# Side-chain replacements in a minibinder against an N-acetyltransferase

The target was an N-acetyltransferase from Enterobacterales.

Target sequence: MVEEVIFPQEKQQILDEINGWLTTVYPYKKSPAYLCDPIDRASNFFRIDTHRKKFSIYLRFGKTWASSQNKSIVIAKIRFEKERSGHGSTLLNLLAVIAQEYNYETIAIESVNDNSRNFAFKFGFSEYQTDNDYIITTDKLATVLKKSHESTLTLG

Starting minibinder: MDLRGMSVEELYEFFEDYFDSDDDDKEYARAVLREIYRAYRGSSSPEVRAILARNFYRILYANFGINITDEQQEAALNARDEREFERLLRAQ

Structure prediction before any mutation:
């Protein structure tokens, strides 16, 4: 059993990285992503949410169902107004980078629908436990994303 | 605007509209924070208080870049009067 403490600085840094990325997607004047709870409420878990018409992203970090022993990132909701815009894959790349930097072992997608199930399959996620929940290790996701990037760079 | 007496659904809709807006009007944001305090102190509904508290710290971050602790939120929302609330808010 691993009881990893997530200090407020890590939560703040991750939040800033996510808002930095969101600004490249949509140049908002105020930060679209925020912590769901006061920064120190839980020592091993935090959530980041958004409230925008053009997208909906809800993320859980730390101790989750996606790992019994290590930190994980769960994509609990993902929707972009413009489907097939590439924002899903750049989000996965960002989360993989965050996961490597802060030692999150597993990334997951929960409560999938047909679109997010296809998205999970495309990036190598595997069904976990039942139903509509999908997981991948951070290392495997990083490998998949590197291969996908190299394929798109072949002759244009 | 007056948040006191709003139902849970009315509060949800108000804050959904607030956060979907890209307006960074800090004076308005401070006014909303004061109205959250007033509604929080005036309500005995745990559900209403929870929505108000959640949106209190979300506005602090979205408009002012401040992520408060649980203790800071508790102190501000349970301030005895608006003068103490304003003092605690400015200490951020």
């Amino acid at each position: 059993m691993v009881e990893e403490v997530i200090f407020p600085q890590e939560k703040q840094q991750i939040l800033d990285e996510i808002n930095g990325w969101l600004t490249t997607v949509y140049p908002y004047k105020k930060s679209p992503a925020y912590l769901c709870d006061p920064i120190d409420r839980a020592s091993n878990f935090f959530r980041i949410d958004t409230h925008r018409k053009k997208f909906s992203i809800y993320l859980r970090f730390g101790k989750t169902w996606a790992s019994s022993q290590n930190k994980s990132i769960v994509i609990a909701k993902i929707r972009f107004e413009k489907e097939r815009s590439g924002h899903g894959s750049t989000l996965l790349n960002l989360l993989a980078v965050i996961a490597q930097e802060y030692n999150y072992e597993t990334i997951a997608i929960e409560s999938v629908n047909d679109n997010s199930r296809n998205f999970a399959f495309k990036f190598g996620f595997s069904e976990y436990q039942t139903d509509n929940d999908y997981i991948i290790t951070t290392d495997k996701l990083a490998t998949v994303l590197k291969k996908s990037h190299e394929s798109t760079l072949t002759l244009g | 605007m007056d948040l006191r007496g709003m139902s849970v659904e009315e509060l949800y809709e108000f804050f959904e509209d607030y956060f979907d807006s890209d307006d960074d009007d800090k004076e308005y944001a401070r006014a909303v924070l004061r109205e959250i305090y007033r509604a929080y102190r005036g309500s005995s509904s745990p559900e209403v208080r929870a929505i108000l508290a959640r949106n209190f710290y979300r506005i602090l971050y979205a408009n002012f870049g401040i992520n408060i602790t649980d203790e800071q939120q508790e102190a501000a929302l349970n301030a005895r009067d608006e003068r103490e609330f304003e003092r605690l808010l400015r200490a951020q």

All structures and binding outcomes described here were computed, not measured.

## 1. Y18->P, I68->A

Both binder residues used their backbones for hydrogen bonds: Y18 in helix 1 to target K30, and loop residue I68 to the backbone of target I39. Replacing them was predicted to be highly deleterious, and the starting design remained the incumbent.

No reliable bound arrangement emerged. Proline may have distorted helix 1, but its effect could not be separated from that of the alanine.

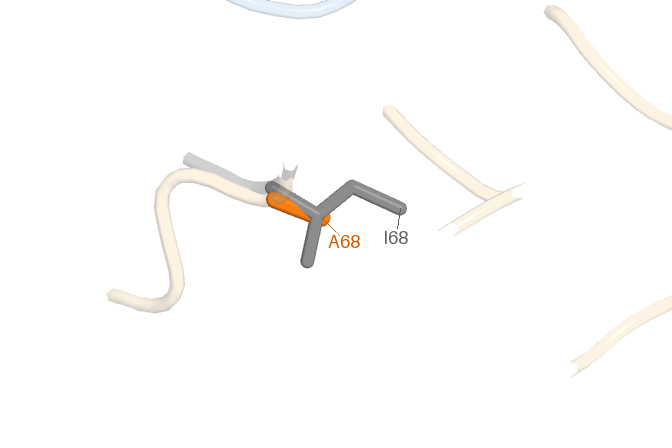
I68->A laid onto the earlier pose, with the old side chain gray and the new one orange; target residues, blue in close-ups, were too distant to draw. Here and below, any dashes link polar atoms that lie close in one sampled model; only those that persist from model to model count as bonds in the text.

## 2. D20->K, D23->Y

D20 in helix 1 lay against target K53, forming a salt bridge and bonding to its backbone. The backbone of loop residue D23 bonded to target K30. The variant was predicted to impair binding severely and was dropped.

The binder could not be placed with confidence. Repulsion between the new lysine and target K53 was a plausible cause, though the bulky tyrosine may have contributed.

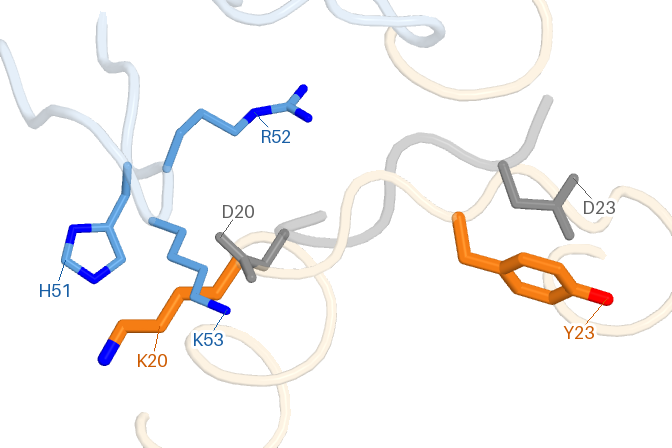
D20->K and D23->Y, with target H51, R52 and K53.

## 3. D24->S, N63->D

Loop residue D24 only grazed target K29, as N63 in helix 3 did target K30. This pair was predicted to be beneficial, and the variant became the incumbent.

S24 made no lasting contact, whereas D63 settled against target K30 in a salt bridge. Binder Y18 lost its backbone bond to that lysine. The new charge pair was the likeliest source of the gain, although neither replacement was tried alone.

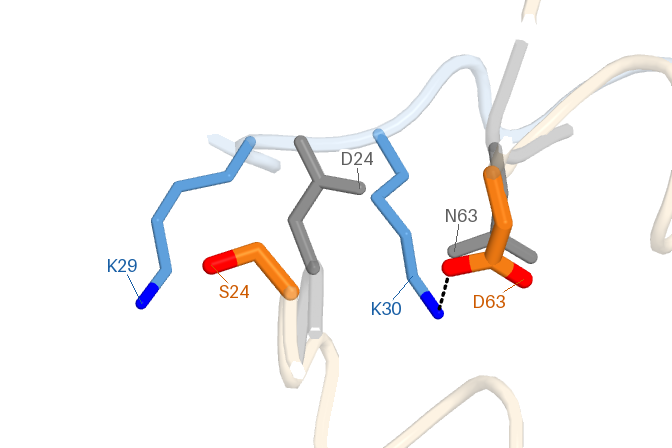
N63->D and D24->S, with target K29 and K30.

## 4. E16->Y, R54->N, D63->S

E16 in helix 1 rested on target H51 and K53. In helix 3, R54 lay against target Y34 and C36, near the like-charged R47, and D63 paired with target K30. Together the replacements were predicted to be harmful, so the incumbent stayed.

Y16 contacted target H51 through K53 and bonded to the K53 backbone, but N54 and S63 hardly reached the target. The salt bridge to target K30 disappeared, as did one from binder D17 to target K53. These losses may have outweighed the tyrosine's added packing.

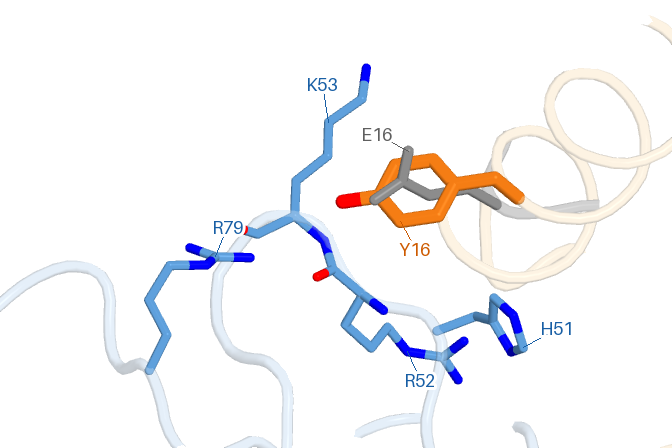
E16->Y, with target H51, R52, K53 and R79.

## 5. A62->S

A62 in helix 3 made glancing contact with target K30 and S31. Serine was predicted to be neutral here and was not carried forward.

S62 gained a hydrogen bond to the backbone of target S31. Such a bond may only repay the cost of taking a hydroxyl out of water.

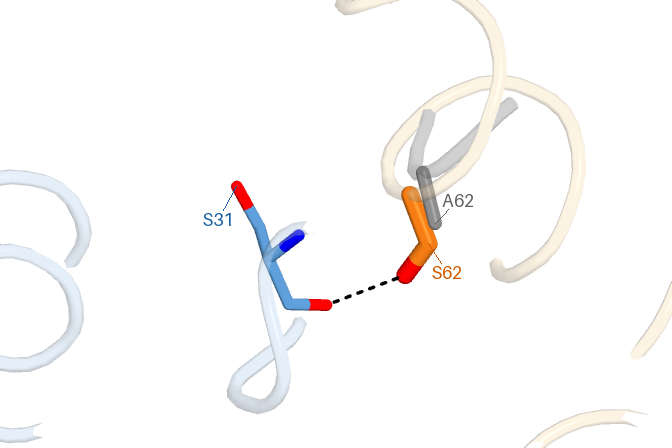
A62->S, with target S31.

## 6. S24->D, D70->L, A76->L

Neither loop residue S24 nor A76 in helix 4 had a persistent target partner. D70, also in helix 4, touched target P38, formed a salt bridge with R41 and bonded through its backbone to D40. Predicted to improve binding, this variant took over as the incumbent.

L70 kept the backbone bond and packed against target P38 and R41. The restored D24 skimmed target K29 and K30, while L76 stayed off the interface. Leucine suits a proline ring and the aliphatic stem of an arginine, which may have more than offset the lost salt bridge, but the other replacements could also have mattered.

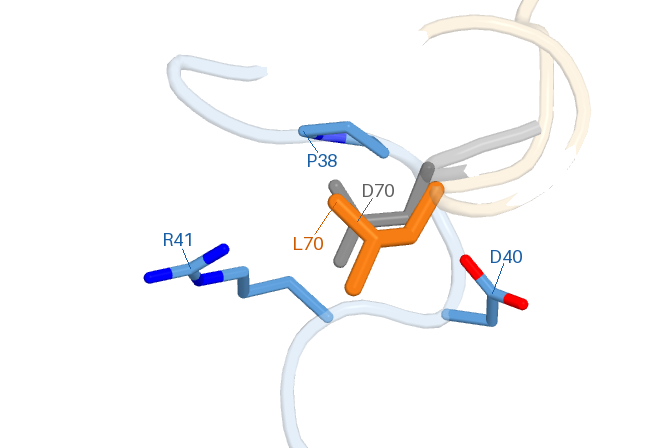
D70->L, with target P38, D40 and R41.

## 7. E16->R, Y18->F, D24->G

E16 leaned on target H51 and hydrogen-bonded to it. Y18 brushed target K30, and D24 brushed both K29 and K30. The combination was predicted to be very harmful and was discarded.

R16 lost hold of the target and G24 remained marginal. F18 gained packing and a backbone bond with target K30, while binder D23 lost its bond there. Removing two acids and adding an arginine probably suited this basic surface poorly, and glycine may have loosened the loop.

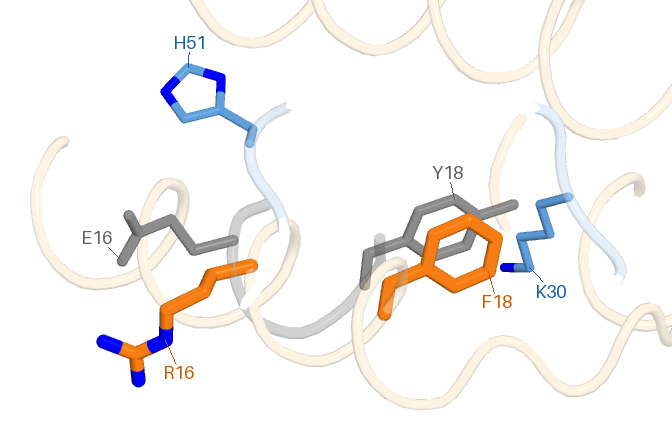
E16->R and Y18->F, with target K30 and H51.

## 8. R54->L

In this incumbent, R54 made only faint contact with target Y34, C36 and D49. Its replacement was predicted to be deleterious, so arginine was retained.

L54 packed against target Y34, and binder Y57 lost its bonds to the backbone of target D37 and I39. The contacts did not clearly explain why so lightly engaged an arginine was preferred.

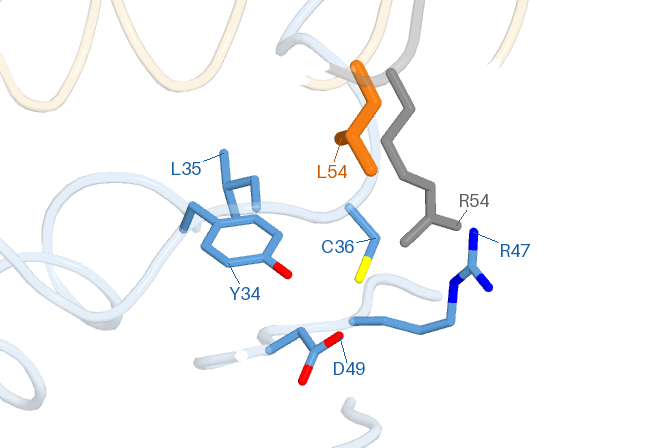
R54->L, with target Y34, L35, C36, R47 and D49.

## 9. R54->L, Y61->S

The same replacement of R54 came with a second in helix 3, where Y61 nestled against target L15, S31 and Y34 and hydrogen-bonded to N19. The pair was predicted to impair binding, leaving the incumbent in place.

L54 scarcely reached target C36, and S61 only brushed target Y34. Serine was presumably too short to fill the ring's space, but its share was uncertain because R54->L was already unfavorable alone.

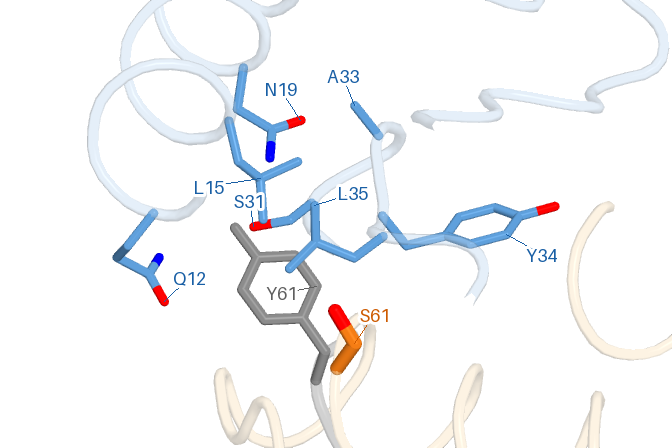
Y61->S, with target residues including L15, N19, S31 and Y34.

## 10. Y57->G

Y57 in helix 3 covered target L35, D37 and P38 and bonded to the backbone of D37 and I39. Removing its side chain was predicted to be helpful, giving a new incumbent.

G57 had no stable contact, while binder I68 gained packing against target P38. The tyrosine may have hindered the neighboring loop's approach, although the contacts alone did not account for the gain.

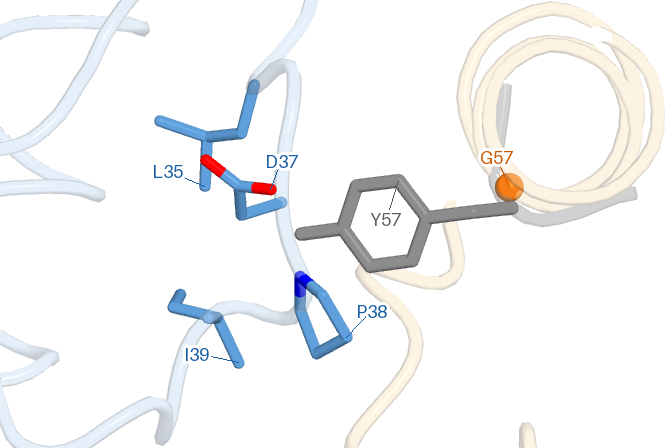
Y57->G, with target L35, D37, P38 and I39.

## 11. D23->Y, Y61->S

The D23 backbone bonded to target K30, and Y61 still engaged target L15, N19, S31 and Y34. This variant was predicted to be strongly deleterious and was set aside.

Both new residues made only fleeting contacts. In helix 1, binder Y12 also released target H51, and binder D17 lost its salt bridge to target K53. Weakening several patches at once could explain the size of the penalty.

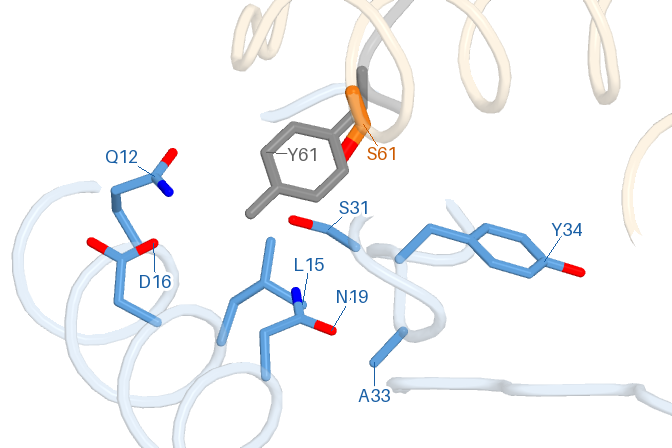
Y61->S, with target residues including L15, N19, A33 and Y34.

## 12. R54->F, R58->N

Both helix 3 arginines rested on target Y34. R54 also touched target C36, while R58 bonded to the backbone of target H51, close to the like-charged R52. Exchanging them was predicted to be harmful, and the incumbent stood.

The binder shifted on the target. F54 spread over target Y34 and D49 through R52, and N58 kept the Y34 contact and bonded to the target S31 backbone. Helix 1 found new partners but lost the links from binder E16 and D17 to target H51 and K53. The new contacts apparently did not make up for those displaced.

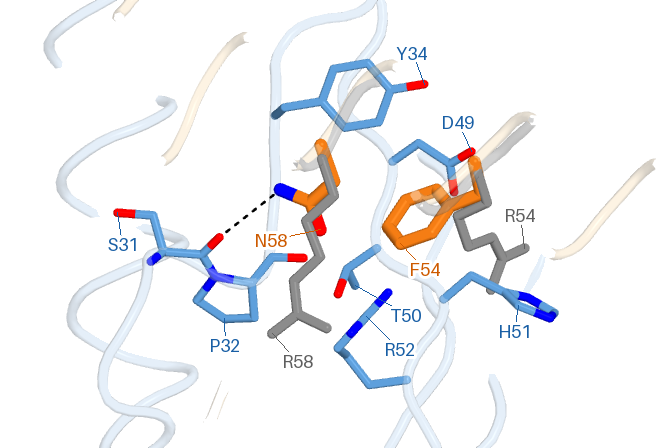
R54->F and R58->N, with the old binder laid onto the new pose near target S31, Y34 and D49 through R52.

## 13. R58->I

R58, which spanned target Y34 and the H51 backbone, was replaced alone. Isoleucine was predicted to impair binding greatly and was not kept.

I58 still touched target Y34 but could not form the hydrogen bond, and binder Y12 and E16 lost their own bonds to target H51. This suggested that a long polar side chain here helped organize the surrounding contacts, despite the nearby positive charge.

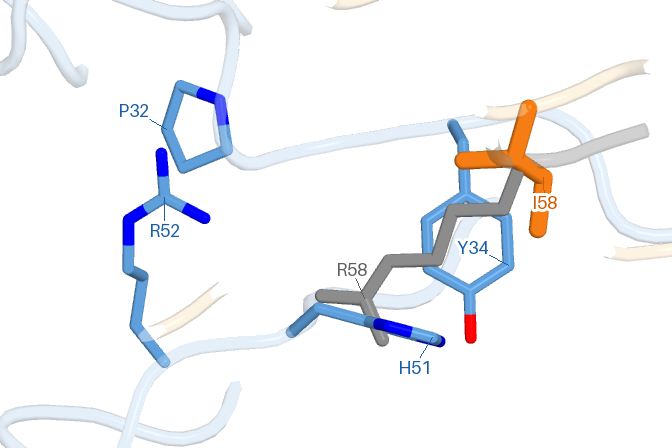
R58->I, with target P32, Y34, H51 and R52.

## 14. D20->E, Y61->D

D20 contacted target K53 and bonded to its backbone, while Y61 sat among target L15, N19, S31 and Y34. The replacements were predicted to be severely deleterious, and the incumbent was unchanged.

No dependable complex was obtained. Aspartate may have been unwelcome beside target L15 and the acidic D16, and the longer glutamate may have misplaced a hydrogen bond.

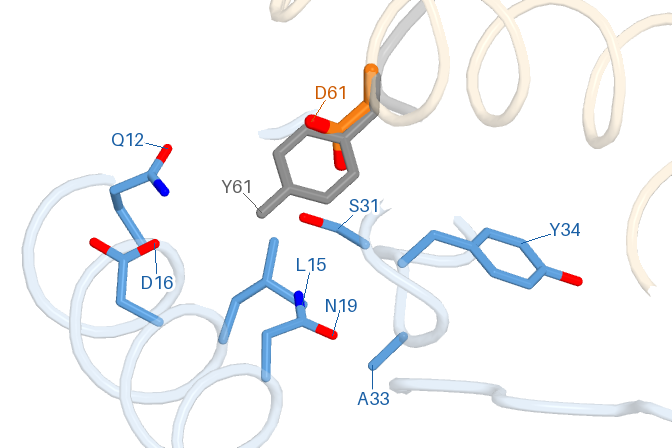
Y61->D laid onto the earlier pose, with target residues including L15, D16, N19 and Y34.

## 15. D22->H, L70->E

Loop residue D22 lay against target Y28 and K29 and bonded to the backbone of K29 and K30. L70 contacted target P38, D40 and R41. Predicted to be very harmful, the variant was rejected.

H22 retained only the contact with target Y28, and binder D23 lost its bond to target K30. E70 kept the backbone bond to target D40 and formed a salt bridge with R41. Since earlier incumbents had tolerated an acid at position 70, the disrupted loop seemed the likelier cause.

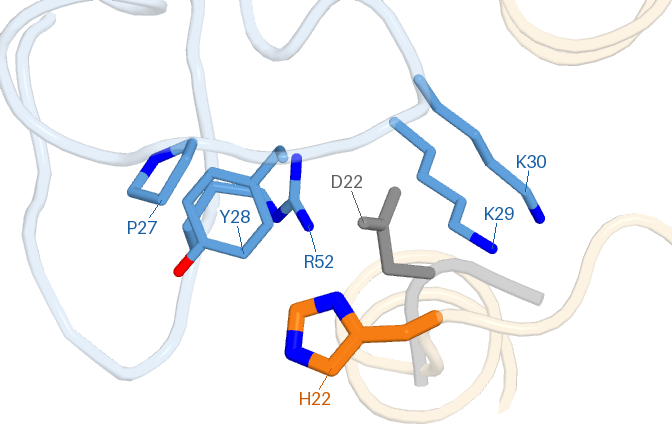
D22->H, with target P27, Y28, K29, K30 and R52.

## The best design and what the target favors

Variant 10 was the best overall and was predicted to bind far better than the start. It carried Y57->G, N63->D, D70->L and A76->L, with position 24 back at aspartate.

Final minibinder: MDLRGMSVEELYEFFEDYFDSDDDDKEYARAVLREIYRAYRGSSSPEVRAILARNFGRILYADFGINITLEQQEALLNARDEREFERLLRAQ

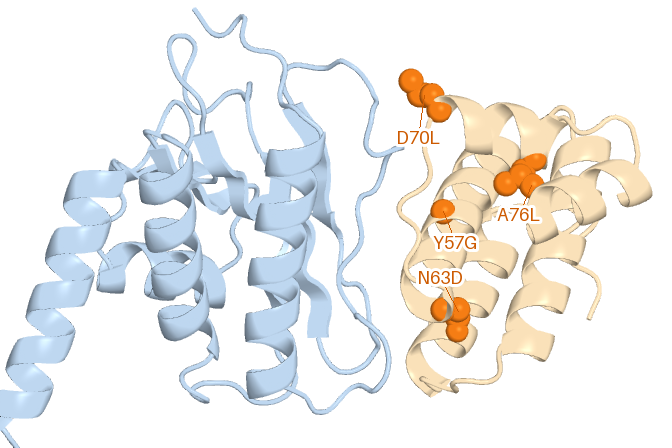
The final complex, with the target pale blue, the binder pale orange and side chains that differ from the start as orange spheres.

The predictions favored an acidic binder face against the target's basic loops. Binder D17 and D20 met target K53, binder D22 bonded to the backbone of target K29 and K30, and binder D63 paired with that K30. Binder Y12 and E16 supplied hydrogen bonds to target H51.

In helix 3, they favored arginine over leucine at 54, arginine over isoleucine at 58, and glycine over tyrosine at 57, each supported by a single replacement. Tyrosine at 61, near target L15 and Y34, and leucine at 70, against target P38 and R41, were supported only by combined replacements. Binder N67 through L70 completed the interface, with backbone bonds to target I39 and D40.

The predictions argued against aliphatic replacements for the two arginines and, with less certain attribution, against positive charges at 16 or 20, proline in helix 1, rings at 22 or 23, and short polar side chains at 61.